The starting design was a nanobody modelled against Holliday junction resolvase, sitting over a short target loop and neighbouring helices. Every structure and binding outcome here was predicted by computer rather than measured.

Target sequence: MKPQSAKAKGRSLQKWVCEKIAEVTGLEWGKDKPIESRPSGQSGTDVRLEDQVLKIFPFSVECKFQERWKIPQWIEQAKANKIEGTNWLLICKQSRQPPIVILEAEAFFDILKKAKMGVDG

Starting nanobody, numbered sequentially: QVQLVESGGGLVRTGGSLRLSCAASGSTSGIFYFKWYRQAPGLQREWIATIYRNAPTVYASSVEGRFTGSRENEETVYLYLNNLEPEDTAVYYCEVTDLIIKKSYWGQGTQVTVSS

Co-folded model of the target and the binder:
């Protein structure tokens, strides 16, 4: 079996991320759906979310499927593409390894505070 | 085990309005959202809205602006259908998924018929 191209790997990771978002939010993903993967070469985040989706999933997602990682450079790209009012997420994958997520540490603890404060409500 | 009961369907003229309800009973603690679908004769089932506990409802583009979701309480949601058109004729279904056990539950459906 021939290795996937860089474009095919990128699309596969974007698809997986869209599927995970759809599961958590109970929404659909795909062309002209609230959750959509962005074609390579277009500006903006790698996962396009309608404004109404951003109210329940306030994250700007960048996906990188590569064997050698350039974390500082990818973080700058995630920040540059970030939609105002959201937290950036950088999802990284290598072949035969699970995807991981990188986010600002303060954002992670803020998410935890909001989860606990929701219990108080 | 979750049981869902939809109600509120009926026959209405073009331009009319209906309120659908979906009531859940049983082991409902794993329910984070309620989904509404519809299925017209001969067509695939279509997602139309997802209703959350503490967030605005999200709609399919085909119904946005005309349909409004709301939550009565932890087990009951409404879908308000306004400015109805003949193409809105369908059986409307409520669905929930328990995300912990990954099991989906469906109601029997309620018929909406929009006459010219």
């Amino acid at each position: 079996m021939k290795p996937q191209s860089a474009k095919a790997k990128g699309r596969s990771l974007q698809k997986w991320v869209c599927e995970k978002i759809a599961e958590v939010t109970g929404l659909e993903w795909g062309k002209d759906k609230p959750i959509e993967s962005r074609p390579s070469g277009q500006s903006g985040t790698d996962v396009r979310l309608e404004d109404q989706v951003l109210k329940i999933f306030p994250f700007s997602v960048e996906c990188k499927f590569q064997e050698r990682w350039k974390i500082p450079q990818w973080i700058e790209q995630a920040k540059a593409n970030k939609i105002e009012g959201t937290n950036w997420l950088l999802i990284c994958k290598q072949s035969r390894q699970p995807p991981i997520v990188i986010l600002e540490a303060e954002a992670f603890f803020d998410i935890l505070k909001k989860a606990k404060m929701g219990v108080d409500g | 085990q979750v049981q869902l009961v939809e109600s509120g369907g009926g026959l209405v003229r073009t331009g009319g309005s209906l309120r659908l309800s979906c009531a859940a009973s049983g082991s409902t603690s794993g329910i984070f959202y309620f989904k509404w679908y519809r299925q017209a004769p001969g067509l695939q089932r279509e997602w139309i809205a997802t209703i959350y506990r503490n967030a605005p409802t999200v709609y399919a583009s085909s119904v946005e602006g005309r349909f409004t979701g709301s939550r009565e309480n932890e087990e009951t949601v409404y879908l308000y259908l306004n400015n109805l058109e003949p193409e809105d004729t369908a059986v409307y279904y409520c669905e929930v998924t328990d995300l912990i056990i990954k099991k989906s539950y469906w109601g029997q459906g309620t018929q909406v018929t929009v006459s010219s």

The binder's Y33 (CDR1), Y52 and T50 (both CDR2) hydrogen-bonded to the backbone of target E23, T25 and G26, respectively. Binder K35 also rested on G26, while framework W47 covered target L27 and E28. Binder V58 lay against target L27, Q52 and I56, and the backbone of binder Y59 hydrogen-bonded to Q52. All substitutions below were in the binder, each mutant being built on the best design so far, the baseline.

## T50A+L99S

T50 hydrogen-bonded to target G26, while L99 in CDR3 grazed target E23 and V24. The mutant was predicted to bind about as well and was not kept. A50 made no lasting contact, S99 only brushed E23, and binder Y59 lost its hydrogen bond. T50's bond therefore seemed dispensable, unless the two changes offset each other.

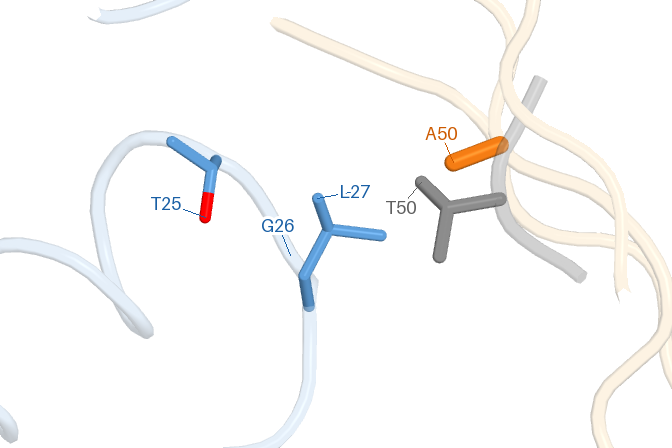
T50A beside target T25, G26 and L27, with the old side chain gray, the new one orange and target residues blue. Dashes in these pictures mark polar contacts in a single prediction; some don't hold up in repeat predictions, and the text doesn't count them.

## K35S

K35 lay against target G26. Serine was predicted to destabilize the complex severely, and no reliable pose emerged. Since glycine has no side chain, reaching it may have required lysine's length.

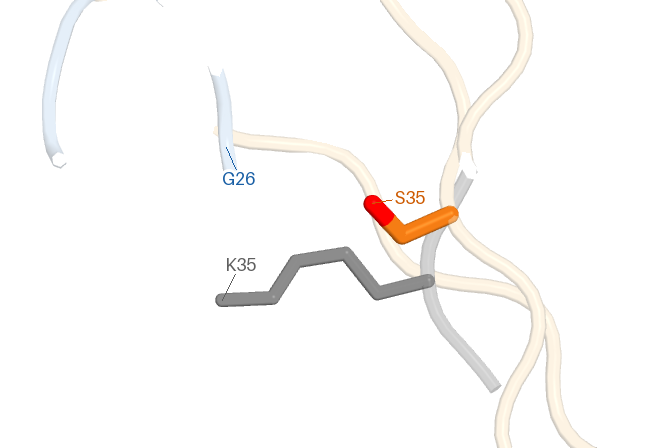
K35S beside target G26.

## Y52N

Y52 hydrogen-bonded to the backbone of target T25 and packed against T25 and I56. This mutant was predicted to bind far worse and could not be placed confidently. Asparagine can form hydrogen bonds, but probably lacked the ring's reach and packing surface.

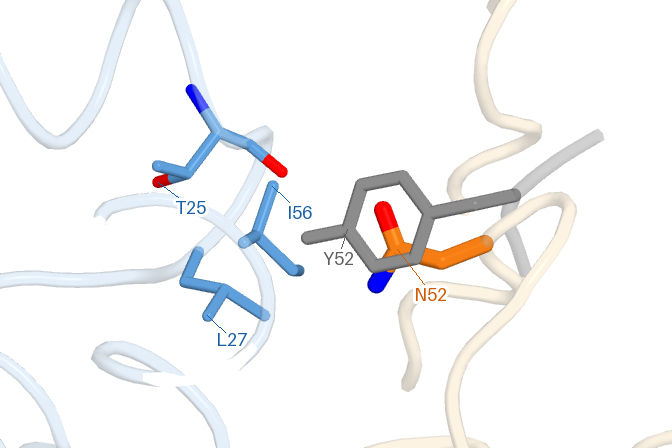
Y52N with target T25, L27 and I56.

## Y33Q+Y59W

Y33 bonded to target E23 and covered T25 and G26, while Y59 bonded to target Q52 through its own backbone. The pair was predicted to destabilize the complex greatly, leaving the pose uncertain. Either the lost ring at 33 or the added bulk at 59 could have been responsible.

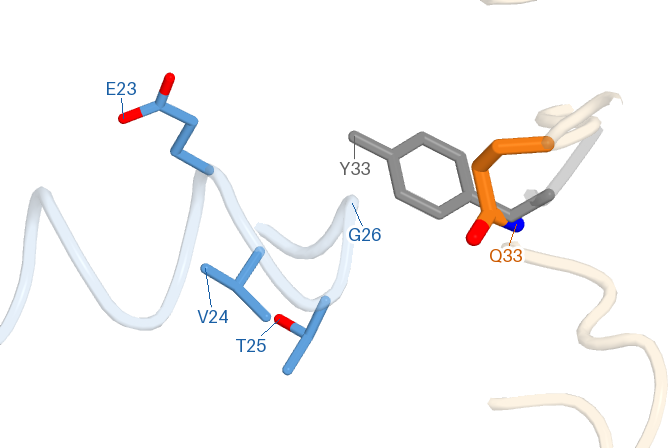
Y33Q laid onto the baseline pose, with target E23, V24, T25 and G26.

## L99Y

L99 lightly touched target E23 and V24. With tyrosine, the nanobody was predicted to bind worse, and its contacts were unresolved. Serine had been tolerated alongside T50A, so a large ring may have crowded this edge of the interface.

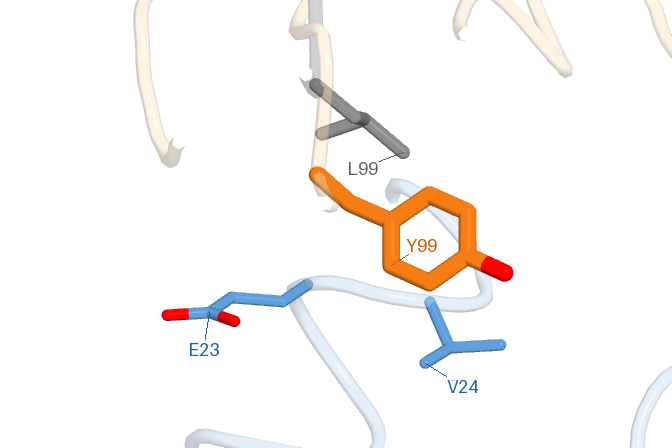
L99Y near target E23 and V24.

## F32T+Y33F

F32 had no persistent target contact, whereas Y33 bonded to target E23 and lay over T25 and G26. The mutant was predicted to bind better and became the baseline. F33 kept the packing without the hydrogen bond, and T32 stayed clear of the target. The ring at 33 apparently mattered more than its hydroxyl, though the gain could not be assigned to either substitution.

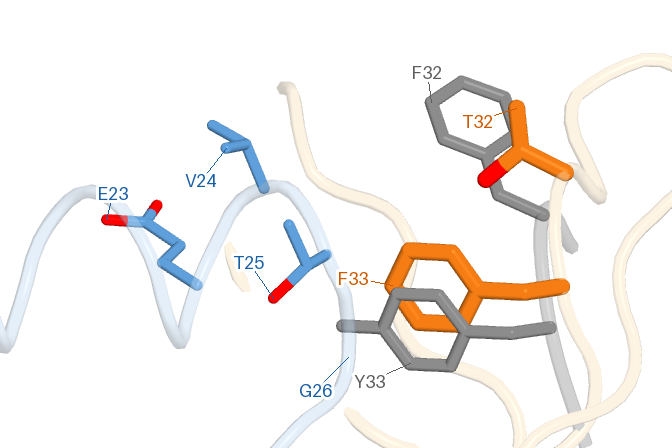
F32T+Y33F with target E23, V24, T25 and G26.

## G30N

G30 in CDR1 did not engage the target. Predicted binding was essentially unchanged with asparagine, so glycine stayed. N30 found no partner either, consistent with a position outside the interface.

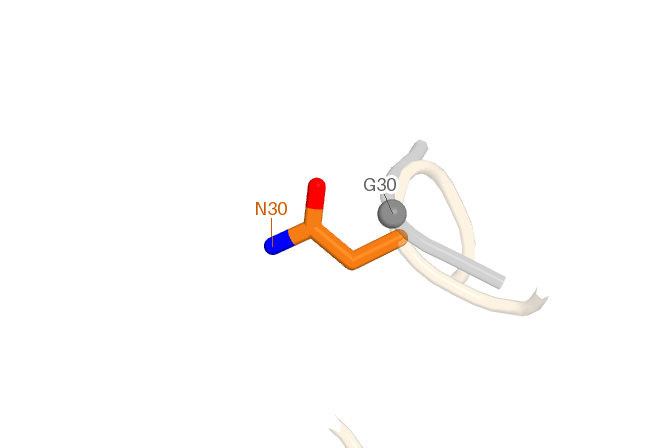
G30N, with no target residue close enough to draw.

## T57F+V58K

In CDR2, T57 skimmed target Q52, and V58 packed against target L27 and Q52. Together the substitutions were predicted to bind much worse, with no dependable pose. Pressing a charged lysine against nonpolar L27 was a plausible cause, but the bulky F57 could also have contributed.

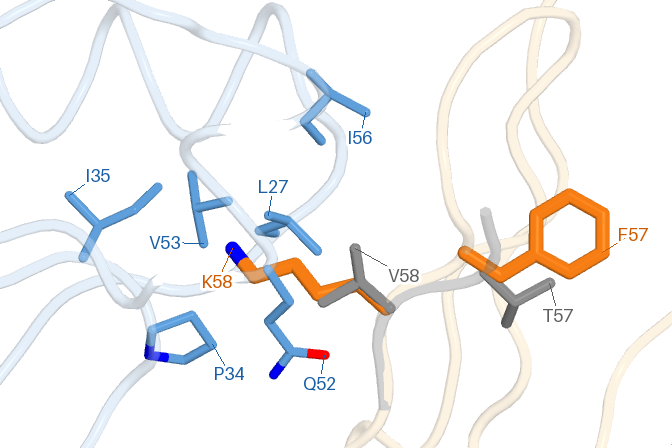
T57F+V58K laid onto the baseline pose, with target residues including L27, Q52 and I56.

## I101L

I101 in CDR3 had no regular contact with the target. Leucine was predicted neither to stabilize nor to destabilize the complex appreciably, and was not retained. It also stayed out of contact, which probably left this conservative swap little to affect.

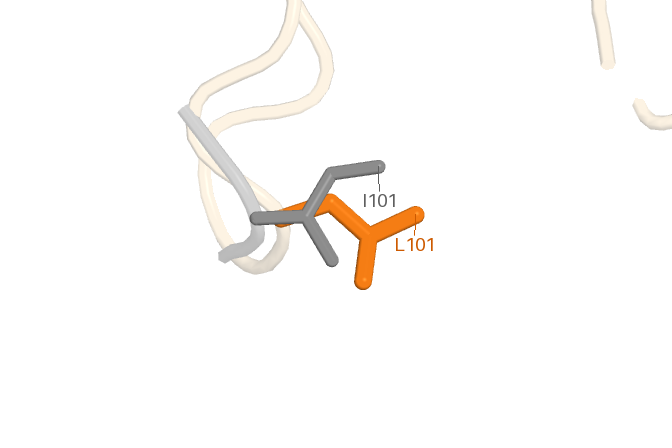
I101L, with no target residue within drawing range.

## Y52F

Y52 packed against target T25 and I56, its hydroxyl bonding to the T25 backbone. Removing just that hydroxyl was predicted to destabilize the complex sharply. No trustworthy pose remained, suggesting that this hydrogen bond, unlike the one from position 33, anchored the nanobody.

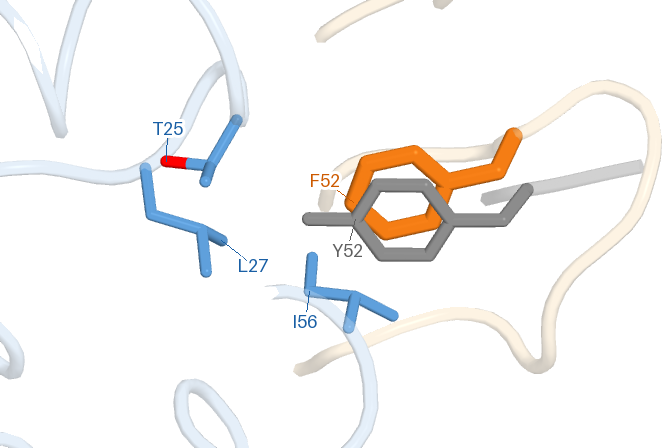
Y52F with target T25, L27 and I56.

## T50I+Y52Q

T50 and Y52 held the target backbone at G26 and T25, respectively. The double mutant was predicted to bind far worse, and its placement was unclear. Losing tyrosine could have sufficed, given the other results at 52, so this said little about isoleucine at 50.

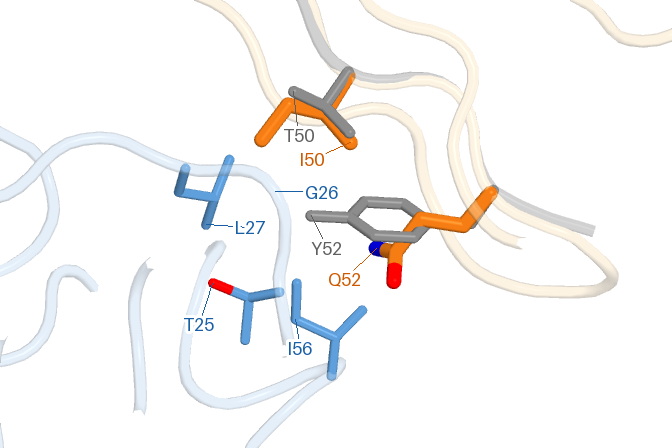
T50I+Y52Q laid onto the baseline pose, with target T25, G26, L27 and I56.

## Y52A

Y52 bridged target T25 and I56. Trimming it to alanine was predicted to destabilize the complex heavily and gave no settled pose. A methyl group presumably replaced neither the ring's packing nor the hydrogen bond.

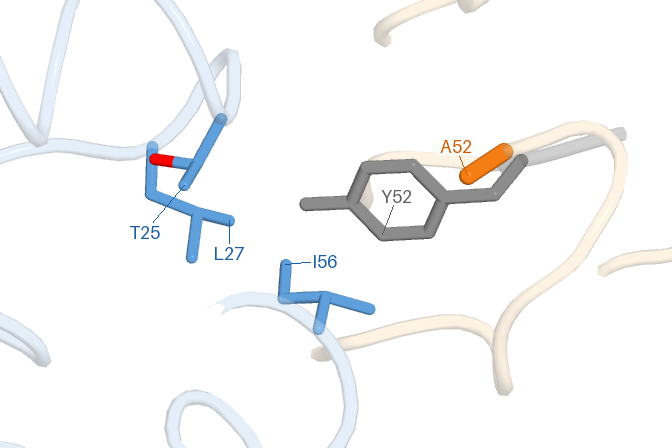
Y52A laid onto the baseline pose, with target T25, L27 and I56.

## Y52L+I100S

Y52 contacted target T25 and I56, while I100 in CDR3 had no stable partner on the target. This combination was predicted to bind much worse, and its contacts could not be established. Leucine offers nonpolar surface but no hydroxyl, which fitted the pattern at 52, although I100S was never tested alone.

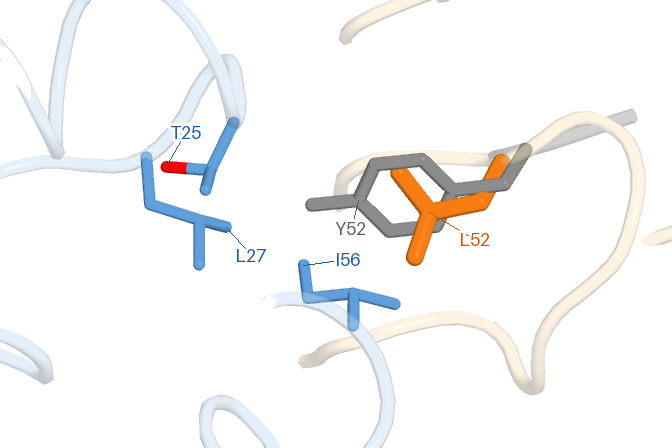
Y52L laid onto the baseline pose, with target T25, L27 and I56.

## K35T+T57Y

K35 rested on target G26, and T57 just reached target Q52. The substitutions were predicted to destabilize the complex strongly, with no convincing pose. The K35S result pointed to the shortened side chain at 35, but an aromatic residue at 57 may have added to the loss.

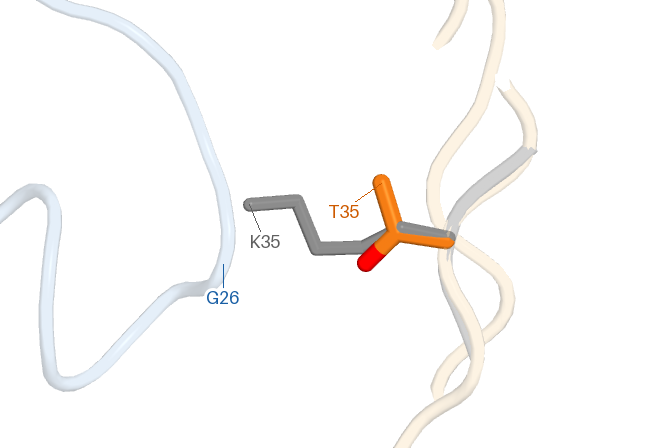
K35T laid onto the baseline pose, beside target G26.

## T28I

T28 in CDR1 made no sustained contact with the target. The isoleucine mutant was predicted to bind better and was carried forward. I28 made none either, so the contacts did not explain the gain.

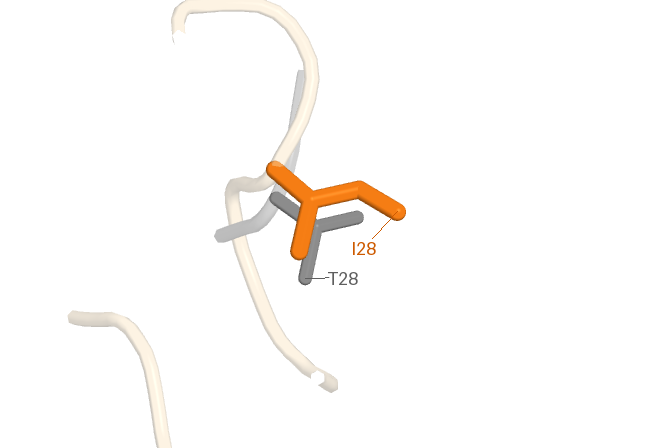
T28I, with no target residue near enough to show.

## A55L

A55 in CDR2 only brushed target I56. Leucine was predicted to stabilize the complex and joined the baseline. L55 packed against I56, binder P56 gained a contact with target K55, and binder V58 regained the I56 contact seen in the starting design. The longer nonpolar side chain probably filled space beside I56 and helped seat CDR2 on that helix.

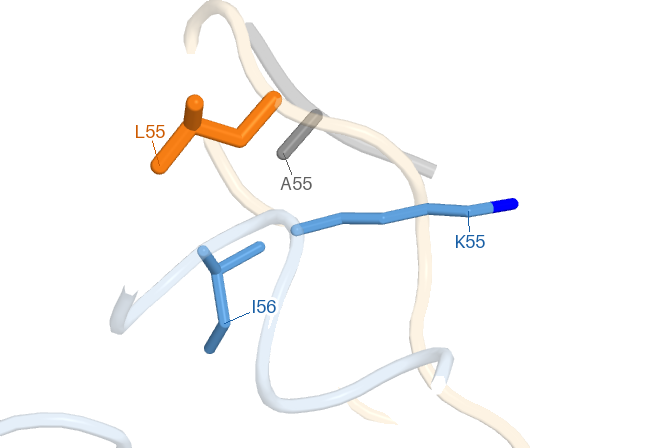
A55L with target K55 and I56.

## The final design and what the target favored

The best design was T28I+F32T+Y33F+A55L. It was predicted to bind far better than the start, with moderate confidence in the modelled interface.

Final sequence: QVQLVESGGGLVRTGGSLRLSCAASGSISGITFFKWYRQAPGLQREWIATIYRNLPTVYASSVEGRFTGSRENEETVYLYLNNLEPEDTAVYYCEVTDLIIKKSYWGQGTQVTVSS

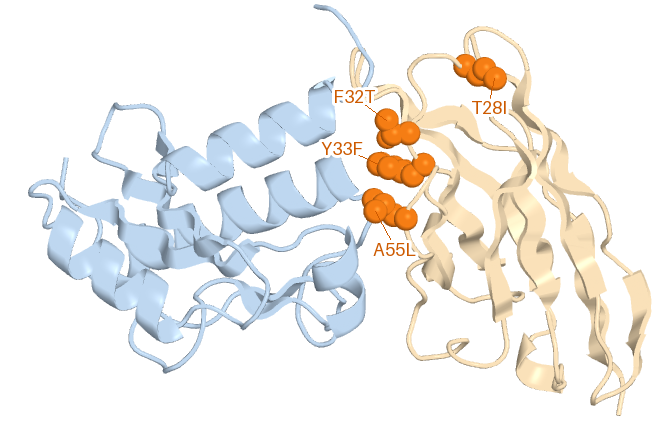
The final complex, with the target pale blue, the binder pale orange and side chains that differ from the start as orange spheres.

The predictions favored a binder that gripped the exposed backbone around target T25 and G26 and covered the nonpolar side chains of L27 and I56. At binder position 52, that meant tyrosine, apparently for both its ring and its hydroxyl. Position 35 favored the long lysine, while 33 accepted an aromatic ring with or without a hydroxyl. T50's hydrogen bond looked less important.

Around that core, the predictions favored nonpolar packing, with leucine at binder 55 and valine at 58 against target I56. Binder W47 covered target L27, E28 and P34 but was never varied. Also untested was binder K102, whose positive charge ended up near that of target K20.

The changes to avoid, according to these predictions, were replacing binder Y52, shortening K35 and putting tyrosine at 99. Glutamine at 33, aromatics at 57, lysine at 58 and tryptophan at 59 also deserved caution, though each appeared only alongside another substitution.